Biochemist: The target is an allene oxide cyclase barrel-like domain-containing protein from Bacteria candidate phyla, possibly just one domain of it: MREVVFALEFRGAAGPVPGSPSERQARSTAPSQTLSPVLGGDGVRARVEPVEGERAVLQSRVERFGDGSFVEDGTIAYGSAGSVTFETLGRGWVGPAPVPGWVVGGVVWTITRGDGAFTGARGIITSNFTVGADGVVIDDHVARLYLP

The starting nanobody, numbered sequentially along its chain: QVQLQESGGGTVQPGGSLKLSCSAAPELIKEAFNMGWFRQAPGQEREFVAGINWGGGSTYYADSVKGRFTISRDNAMNAVYLQMNSVKAEDTAVYYCAATPRLSMFRSPSRWDYWGQGTQVTVSS

Folding the sequences together gives this model.
Amino acid sequence: MREVVFALEFRGAAGPVPGSPSERQARSTAPSQTLSPVLGGDGVRARVEPVEGERAVLQSRVERFGDGSFVEDGTIAYGSAGSVTFETLGRGWVGPAPVPGWVVGGVVWTITRGDGAFTGARGIITSNFTVGADGVVIDDHVARLYLP
Amino acid sequence: QVQLQESGGGTVQPGGSLKLSCSAAPELIKEAFNMGWFRQAPGQEREFVAGINWGGGSTYYADSVKGRFTISRDNAMNAVYLQMNSVKAEDTAVYYCAATPRLSMFRSPSRWDYWGQGTQVTVSS
Repeated sequence: MREVVFALEFRGAAGPVPGSPSERQARSTAPSQTLSPVLGGDGVRARVEPVEGERAVLQSRVERFGDGSFVEDGTIAYGSAGSVTFETLGRGWVGPAPVPGWVVGGVVWTITRGDGAFTGARGIITSNFTVGADGVVIDDHVARLYLP
Repeated sequence: QVQLQESGGGTVQPGGSLKLSCSAAPELIKEAFNMGWFRQAPGQEREFVAGINWGGGSTYYADSVKGRFTISRDNAMNAVYLQMNSVKAEDTAVYYCAATPRLSMFRSPSRWDYWGQGTQVTVSS
């Protein structure tokens, strides 16, 4: 299998699921981009810079359990080439950010299915996200995919 | 066809104990990753009670039952149990066994694929 490792910052929002009050559904997108730290005398400056290419689209279902833990499953379309399906390993966590009104969280996903160019894909995605006071989700992924 | 079958329901006094059992068909066990118990009281929505991961054995509980109920499994018998201790009137409900091949353990009933027919538990003095 071939290993592909990359970072990708998604932006989006979540809303209610009709008939299912404990769940939310989420949609977020990411343009083709670089996500780079710059190290210098003032510390770390991180930059997300768009580049030419297609967009990724994530769609998911989320359930929070009231103790700060949650689960999520869904799909990520990586442009027109194909998609992966993922599920949560264990539980994610979400809690208050140091910025008032914001939350921060993280979760580990495993790839359970792929299609198109991702047929037979396996791997791990880590999601590290914030939700701002305005409800905007910023979700930074690191993916380690294994393609046949 | 019956792929999950509950037993052990009945009447119990407040503060008492009861043990529910769920038998799973062997072919279902090969597909199911999570098993659990839900309950439904009259006029209420079906709610999650407890879940167990079949492979790793991790257990999860609704806040309303944590510390009083224990979910467990018997891999040899393809069975899942719910030990109910210190029962309260609020525990009166039909209890359902459920299973899913999903790795993620959602508590929403819509995310569970297989269901038993239910067993009545009645807590009365």

Structural biologist: Every structure and binding outcome here is a computed prediction, not a measurement.

Biochemist: The first round is L103I+S108K, in CDR3. Is affinity likely to rise or fall?

Structural biologist: Binder Leu103 packs against target Glu87 and Leu89, with a backbone hydrogen bond to Glu87. Binder Ser108 hydrogen-bonds to target Ser20 and Glu23 and, through the backbone, Glu63. Affinity is predicted to rise, making this the running best. Ile103 keeps only the backbone bond. Lys108 loses the Glu23 bond but keeps the others and lies against both glutamates, where positive charge plausibly helps, though neither substitution is isolated. Binder Phe106 also loses some packing.

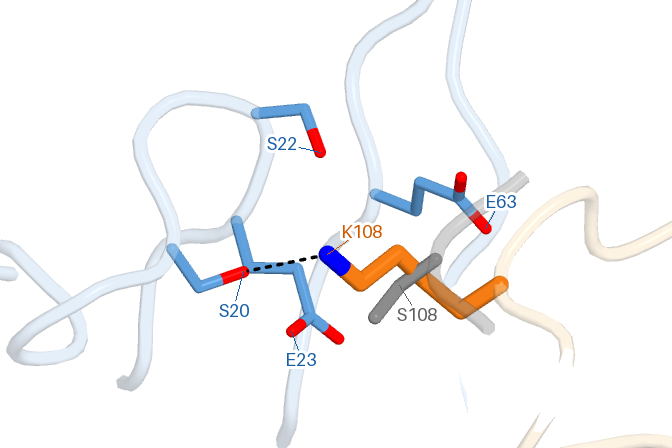
S108K beside target Ser20, Ser22, Glu23 and Glu63, with the old side chain gray, the new one orange and target residues blue. Throughout, dashed lines are the polar contacts of just the one model drawn; the text counts only contacts that most of the models share.

Biochemist: Before I order F106W+R107Y, does it hurt binding?

Structural biologist: Binder Phe106 rests on target Val71 and Asp73. Binder Arg107 has a backbone bond to target Glu63, packs against Phe65 and sits near the like-charged Arg91. Yes, predicted binding suffers badly. No reliable pose emerges, so there are no contacts to explain why.

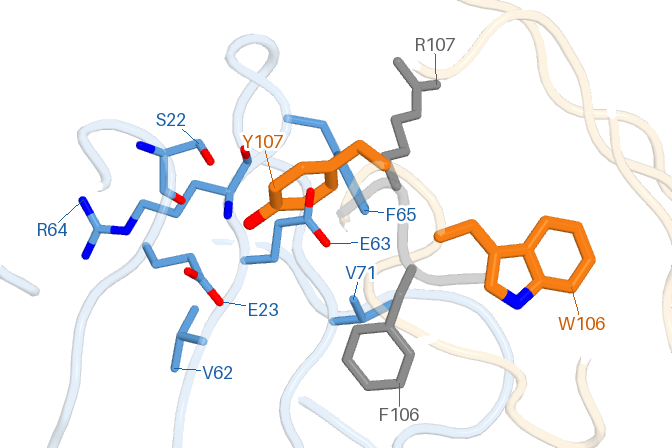
F106W+R107Y laid onto the earlier pose, near target Glu63, Phe65 and Val71.

Biochemist: Is S104G+K108S harmful or helpful?

Structural biologist: Binder Ser104 touches target Val71 and hydrogen-bonds to the Thr88 backbone and, through its own backbone, Glu87. Binder Lys108 lies against the target's glutamates. The pair is predicted to be very harmful, with no dependable pose. Glycine removes a hydroxyl and may loosen the loop, while serine gives up the positive charge.

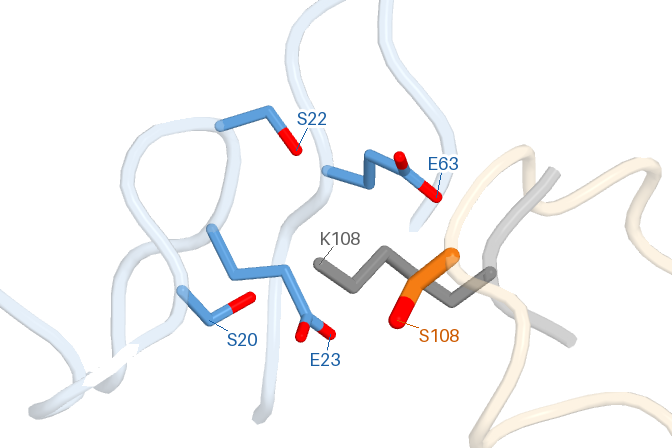
K108S near target Ser20, Ser22, Glu23 and Glu63.

Biochemist: How would I103Y+S104T change engagement?

Structural biologist: Binder Ile103 and Ser104 both hold target Glu87 through the backbone, and Ser104 also contacts Val71 and Thr88. Modelled engagement weakens. Yet those contacts survive, Tyr103 packs against target Leu89, and Thr104 adds a hydrogen bond to Glu87. The contacts don't explain the loss.

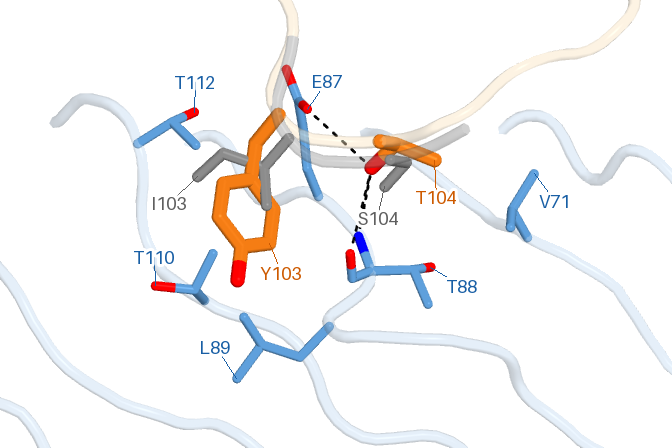
I103Y+S104T near target Val71, Glu87, Thr88 and Leu89.

Biochemist: Is Y60I+I103A likely to gain or lose affinity?

Structural biologist: Binder Tyr60, in CDR2, only grazes target Arg91, and Ile103 has its backbone bond to target Glu87. A large loss is predicted. Ile60 and Ala103 pack against those same partners, and binder Ser104 gains a bond to target Asp73. But Ser104 loses its backbone bond to Glu87, and binder Lys108 lets go of target Ser20, suggesting an unfavorable shift in the loop.

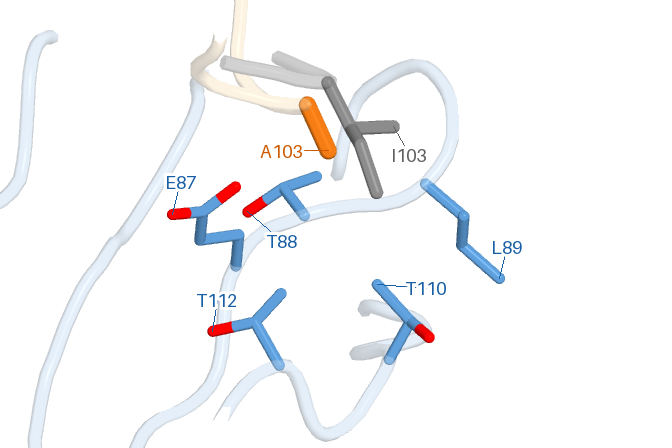
I103A near target Glu87, Thr88 and Leu89.

Biochemist: Would ordering R102Y+F106V cost me binding?

Structural biologist: Binder Arg102 forms a salt bridge with target Asp73, and Phe106 covers Asp73 and Val71. The predicted cost is heavy, and the binder finds no convincing placement. Tyrosine cannot replace the charge and valine covers less surface than a ring, so either could be responsible.

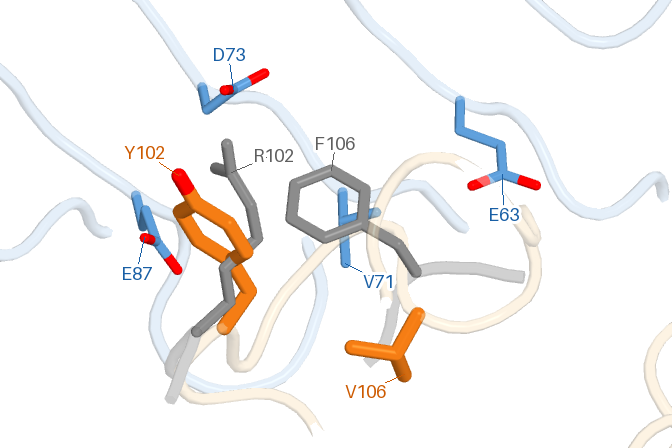
R102Y+F106V laid onto the earlier pose, near target Glu63, Val71, Asp73 and Glu87.

Biochemist: Does F106W+R107Y+S110Y help or harm?

Structural biologist: Binder Phe106 and Arg107 sit on the target's Val71 and Phe65 patch, while Ser110 now has no steady partner. The prediction is severe harm, so the running best stays. Without a trustworthy pose, I can't assign a cause.

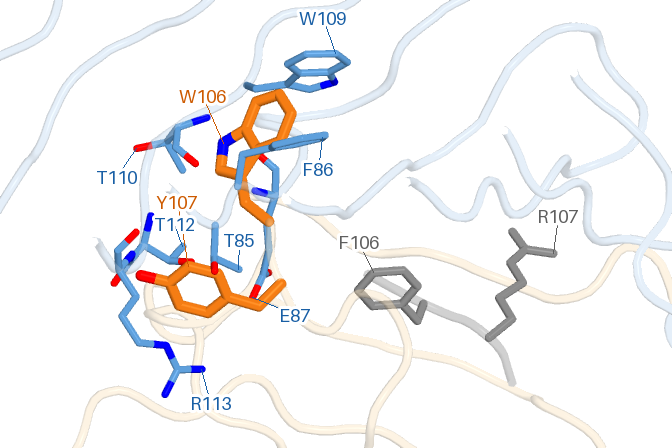
F106W+R107Y in the variant laid onto the earlier pose, with target Phe86, Glu87, Trp109 and Thr110.

Biochemist: What would S104L+R107L do to engagement?

Structural biologist: Binder Ser104 bonds to target Glu87 and Thr88, and Arg107 contacts target Glu63 and Phe65. Computed engagement weakens sharply, leaving no clear pose. Leucine at 104 cannot make serine's side-chain hydrogen bond and may crowd the strand, though the change at 107 could also contribute.

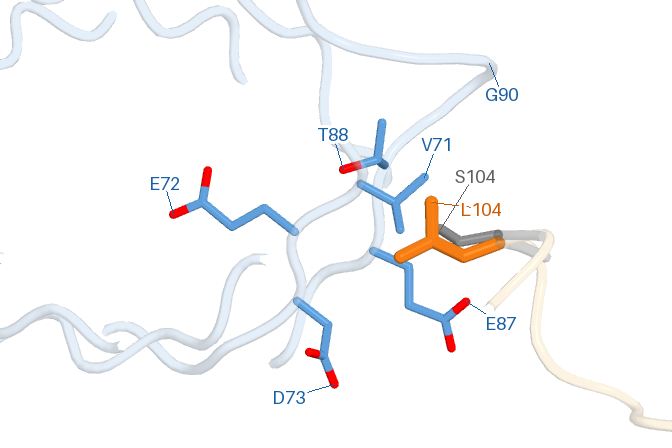
S104L laid onto the earlier pose, near target Val71, Asp73, Glu87 and Thr88.

Biochemist: Assess G56D+F106W+R107Y: more affinity or less?

Structural biologist: Binder Gly56, in CDR2, makes no lasting contact, while Phe106 and Arg107 still rest on target Val71 and Phe65. Much less affinity is expected, with no settled pose. Adding the aspartate doesn't rescue the aromatic pair on this background.

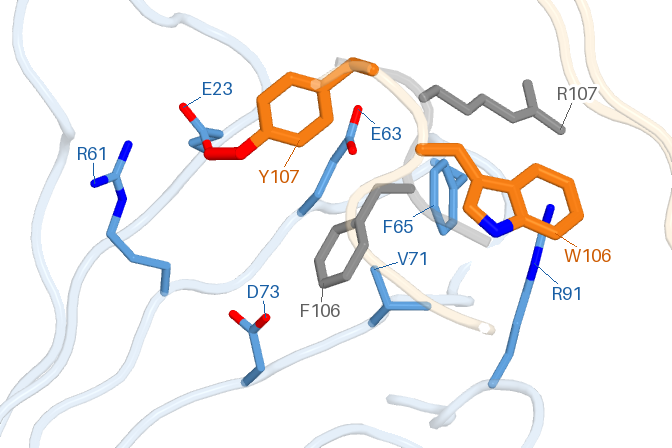
F106W+R107Y with target Glu63, Phe65, Val71, Asp73 and Arg91.

Biochemist: Before R102N+F106L goes on the order sheet, does binding suffer?

Structural biologist: Binder Arg102 and Phe106 both meet target Asp73, by salt bridge and packing respectively. Yes, predicted binding suffers greatly, and no credible pose remains. As with R102Y+F106V, charge and ring disappear together, suggesting that at least one matters.

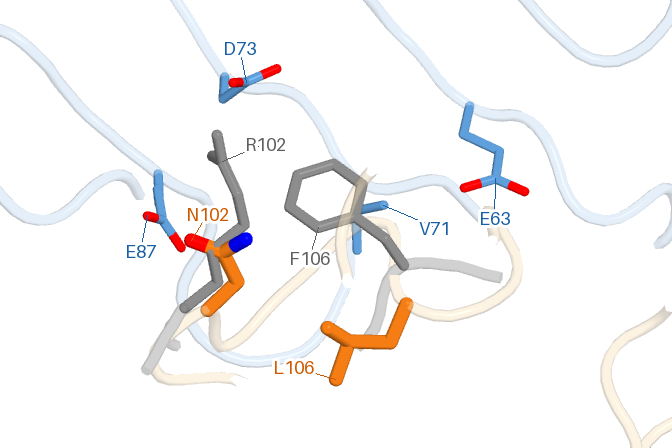
R102N+F106L laid onto the earlier pose, near target Glu63, Val71, Asp73 and Glu87.

Biochemist: Harmful or helpful: S104G+M105Q+K108S?

Structural biologist: Binder Met105 just brushes target Phe65 and Val71. Ser104 holds the target's Glu87 strand, and Lys108 contacts Ser20, Glu23 and Glu63. Very harmful, the predictions say, again without a reliable pose. S104G+K108S already fares poorly, so this says little about glutamine.

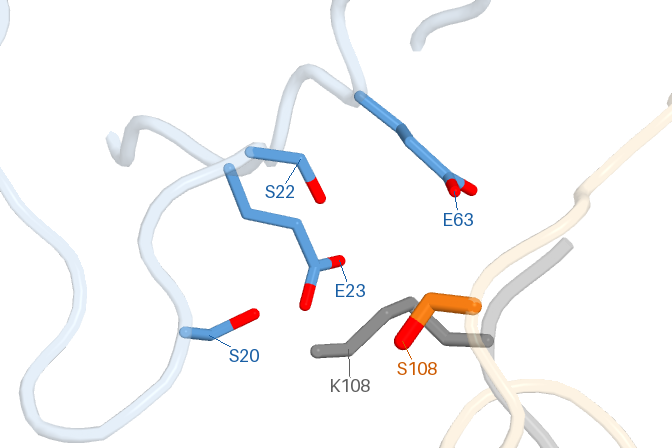
K108S beside target Ser20, Ser22, Glu23 and Glu63.

Biochemist: How would A32V+F106W+S110Y affect engagement?

Structural biologist: Binder Ala32, in CDR1, and Ser110 lack steady partners, while Phe106 lies on target Val71 and Asp73. Modelled engagement falls steeply. The placement is too uncertain to reveal a reason.

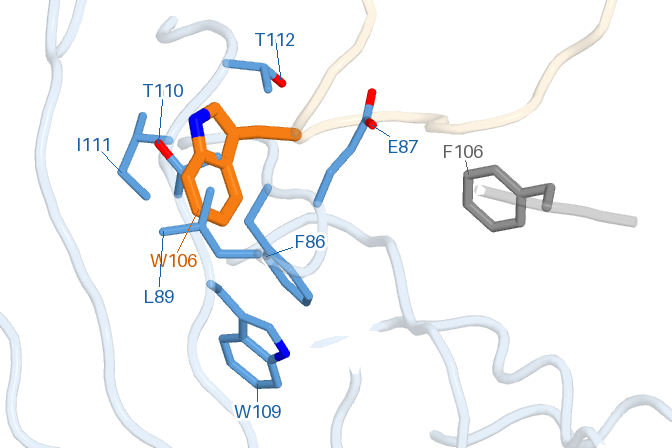
F106W in the variant laid onto the earlier pose, with target Phe86, Glu87, Leu89 and Trp109.

Biochemist: Is T100S+F106W likely to gain or lose affinity?

Structural biologist: Binder Thr100, in CDR3, has no regular target contact, and Phe106 touches target Val71 and Asp73. A gain is predicted, and this becomes the running best. Ser100 stays off the target, while Trp106 spreads across Arg61, Val62, Glu63, Val71, Glu72 and Asp73. The broader ring plausibly covers these strands better. Since tryptophan fares badly in earlier combinations, its partners seem to matter, and Ser100 may help the loop accommodate it.

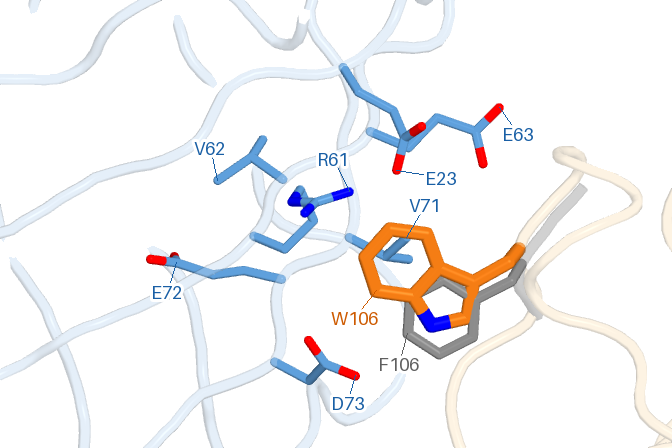
F106W with target Arg61, Val62, Glu63, Val71, Glu72 and Asp73.

Biochemist: If I order A32V+R107Y on that background, does it hurt?

Structural biologist: Binder Ala32 has no stable contact, and Arg107 still meets target Glu63 and Phe65, near Arg91. Yes, predicted binding drops drastically, with no firm pose. Both variants containing Val32 fare badly, but neither isolates it.

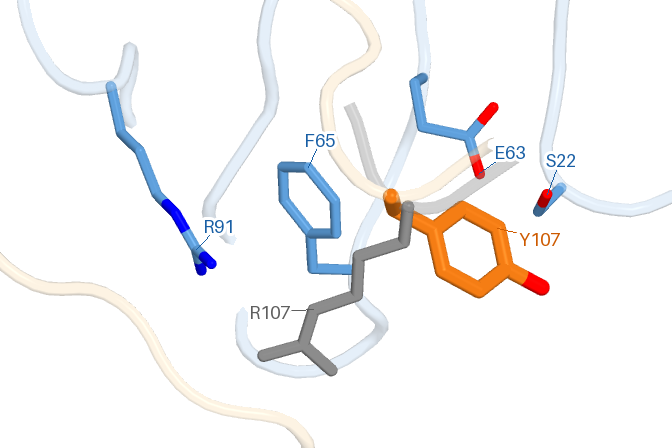
R107Y near target Ser22, Glu63, Phe65 and Arg91.

Biochemist: Is F33N+S58D+P101K harmful or helpful?

Structural biologist: Binder Phe33, Ser58 and Pro101 sit in CDR1, CDR2 and CDR3 respectively, none steadily touching the target. The set is predicted to help and becomes the running best. The replacements make no steady contacts either, so the interface doesn't explain the gain. An effect on loop shape is possible.

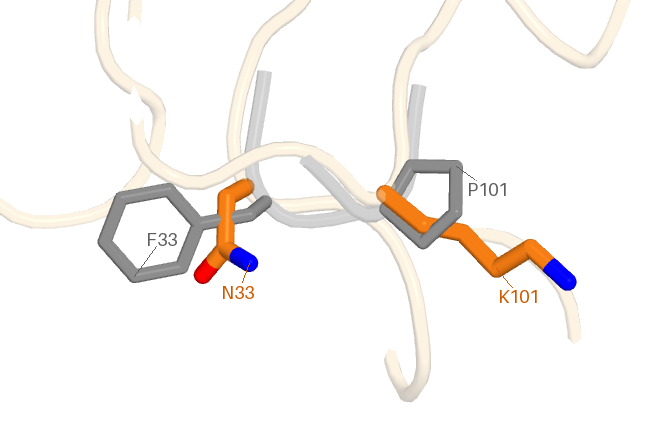
F33N and P101K, with no target residue close enough to be drawn.

Biochemist: How would R107Y+S110Y change engagement now?

Structural biologist: Binder Arg107 contacts target Glu63 and Phe65 near the positive Arg91, and Ser110 has no steady partner. Predicted engagement strengthens, giving a new running best. Tyr107 keeps the Glu63 and Phe65 contacts and hydrogen-bonds to Arg91, replacing a likely repulsion. Tyr110 packs against target Glu23 and hydrogen-bonds to it and Arg61. Binder Arg111 also no longer sits close to Arg61. This chemistry seems to need the right background, because the same tyrosines with Trp106 fare very poorly before the substitutions at 33, 58, 100 and 101.

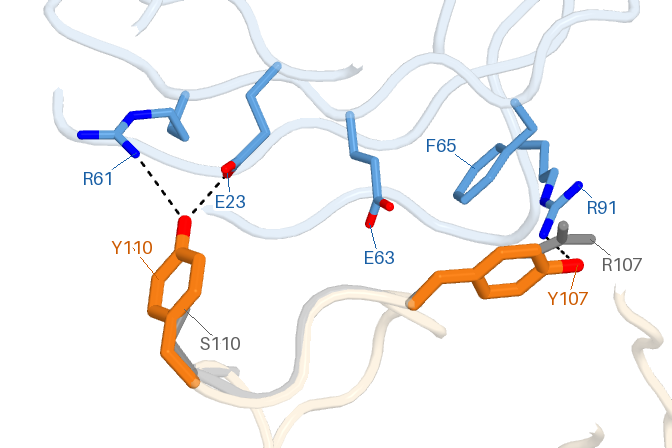
R107Y+S110Y with target Glu23, Arg61, Glu63, Phe65 and Arg91.

Biochemist: Would I103R+S104P likely raise or lower affinity?

Structural biologist: Binder Ile103 packs against target Glu87, both residues make backbone bonds to it, and Ser104 also contacts Val71 and Thr88. Predicted affinity falls greatly, with no dependable pose. Proline lacks both a hydroxyl and a backbone amide hydrogen, so it may break that pairing, although arginine's part is unresolved.

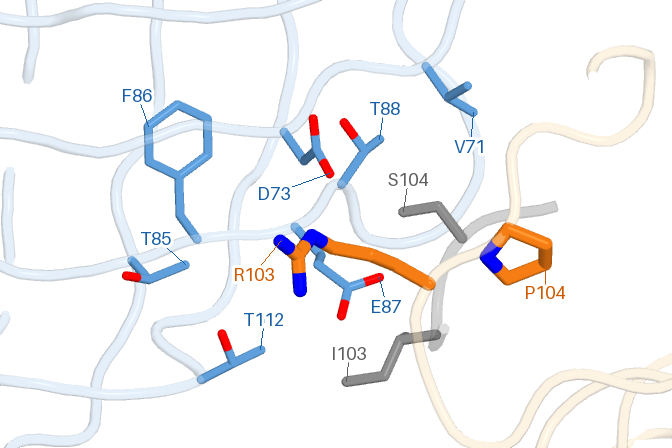
I103R+S104P laid onto the earlier pose, near target Val71, Asp73, Glu87 and Thr88.

Biochemist: Which design is best overall?

Structural biologist: The one carrying F33N+S58D+T100S+P101K+L103I+F106W+R107Y+S108K+S110Y. It is predicted to bind far better than the start, with a confidently modelled interface: QVQLQESGGGTVQPGGSLKLSCSAAPELIKEANNMGWFRQAPGQEREFVAGINWGGGDTYYADSVKGRFTISRDNAMNAVYLQMNSVKAEDTAVYYCAASKRISMWYKPYRWDYWGQGTQVTVSS

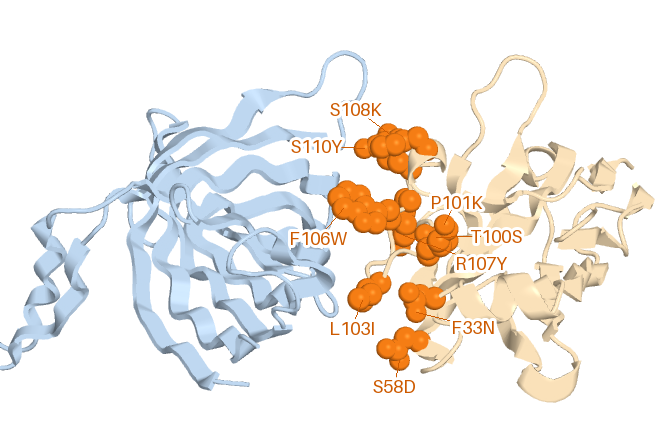
The final complex, with the target pale blue, the binder pale orange and side chains that differ from the start as orange spheres.

Biochemist: What does this target want from a binder?

Structural biologist: The predictions favor a CDR3 lying across its strands, supported by binder Tyr60 against target Arg91. They favor positive side chains facing the acidic surface: binder Arg102 and Arg111 pairing with target Asp73, and Lys108 against Glu23, bonding to Ser20 and Ser22. Binder Ile103 and a small, polar Ser104 hold the target's Glu87 and Thr88. A broad aromatic at binder 106 covers the strands around target Val62 and Val71. Tyrosines at binder 107 and 110 combine packing with hydrogen bonds to target Arg91, Arg61 and Glu23.

The predictions disfavor replacing Ser104, losing the charge at 102 along with the ring at 106, and undoing Lys108, though all these lessons come from combined substitutions. They also warn against transplanting the aromatics without their context, since residues that make no steady contact with the target may decide whether those rings help.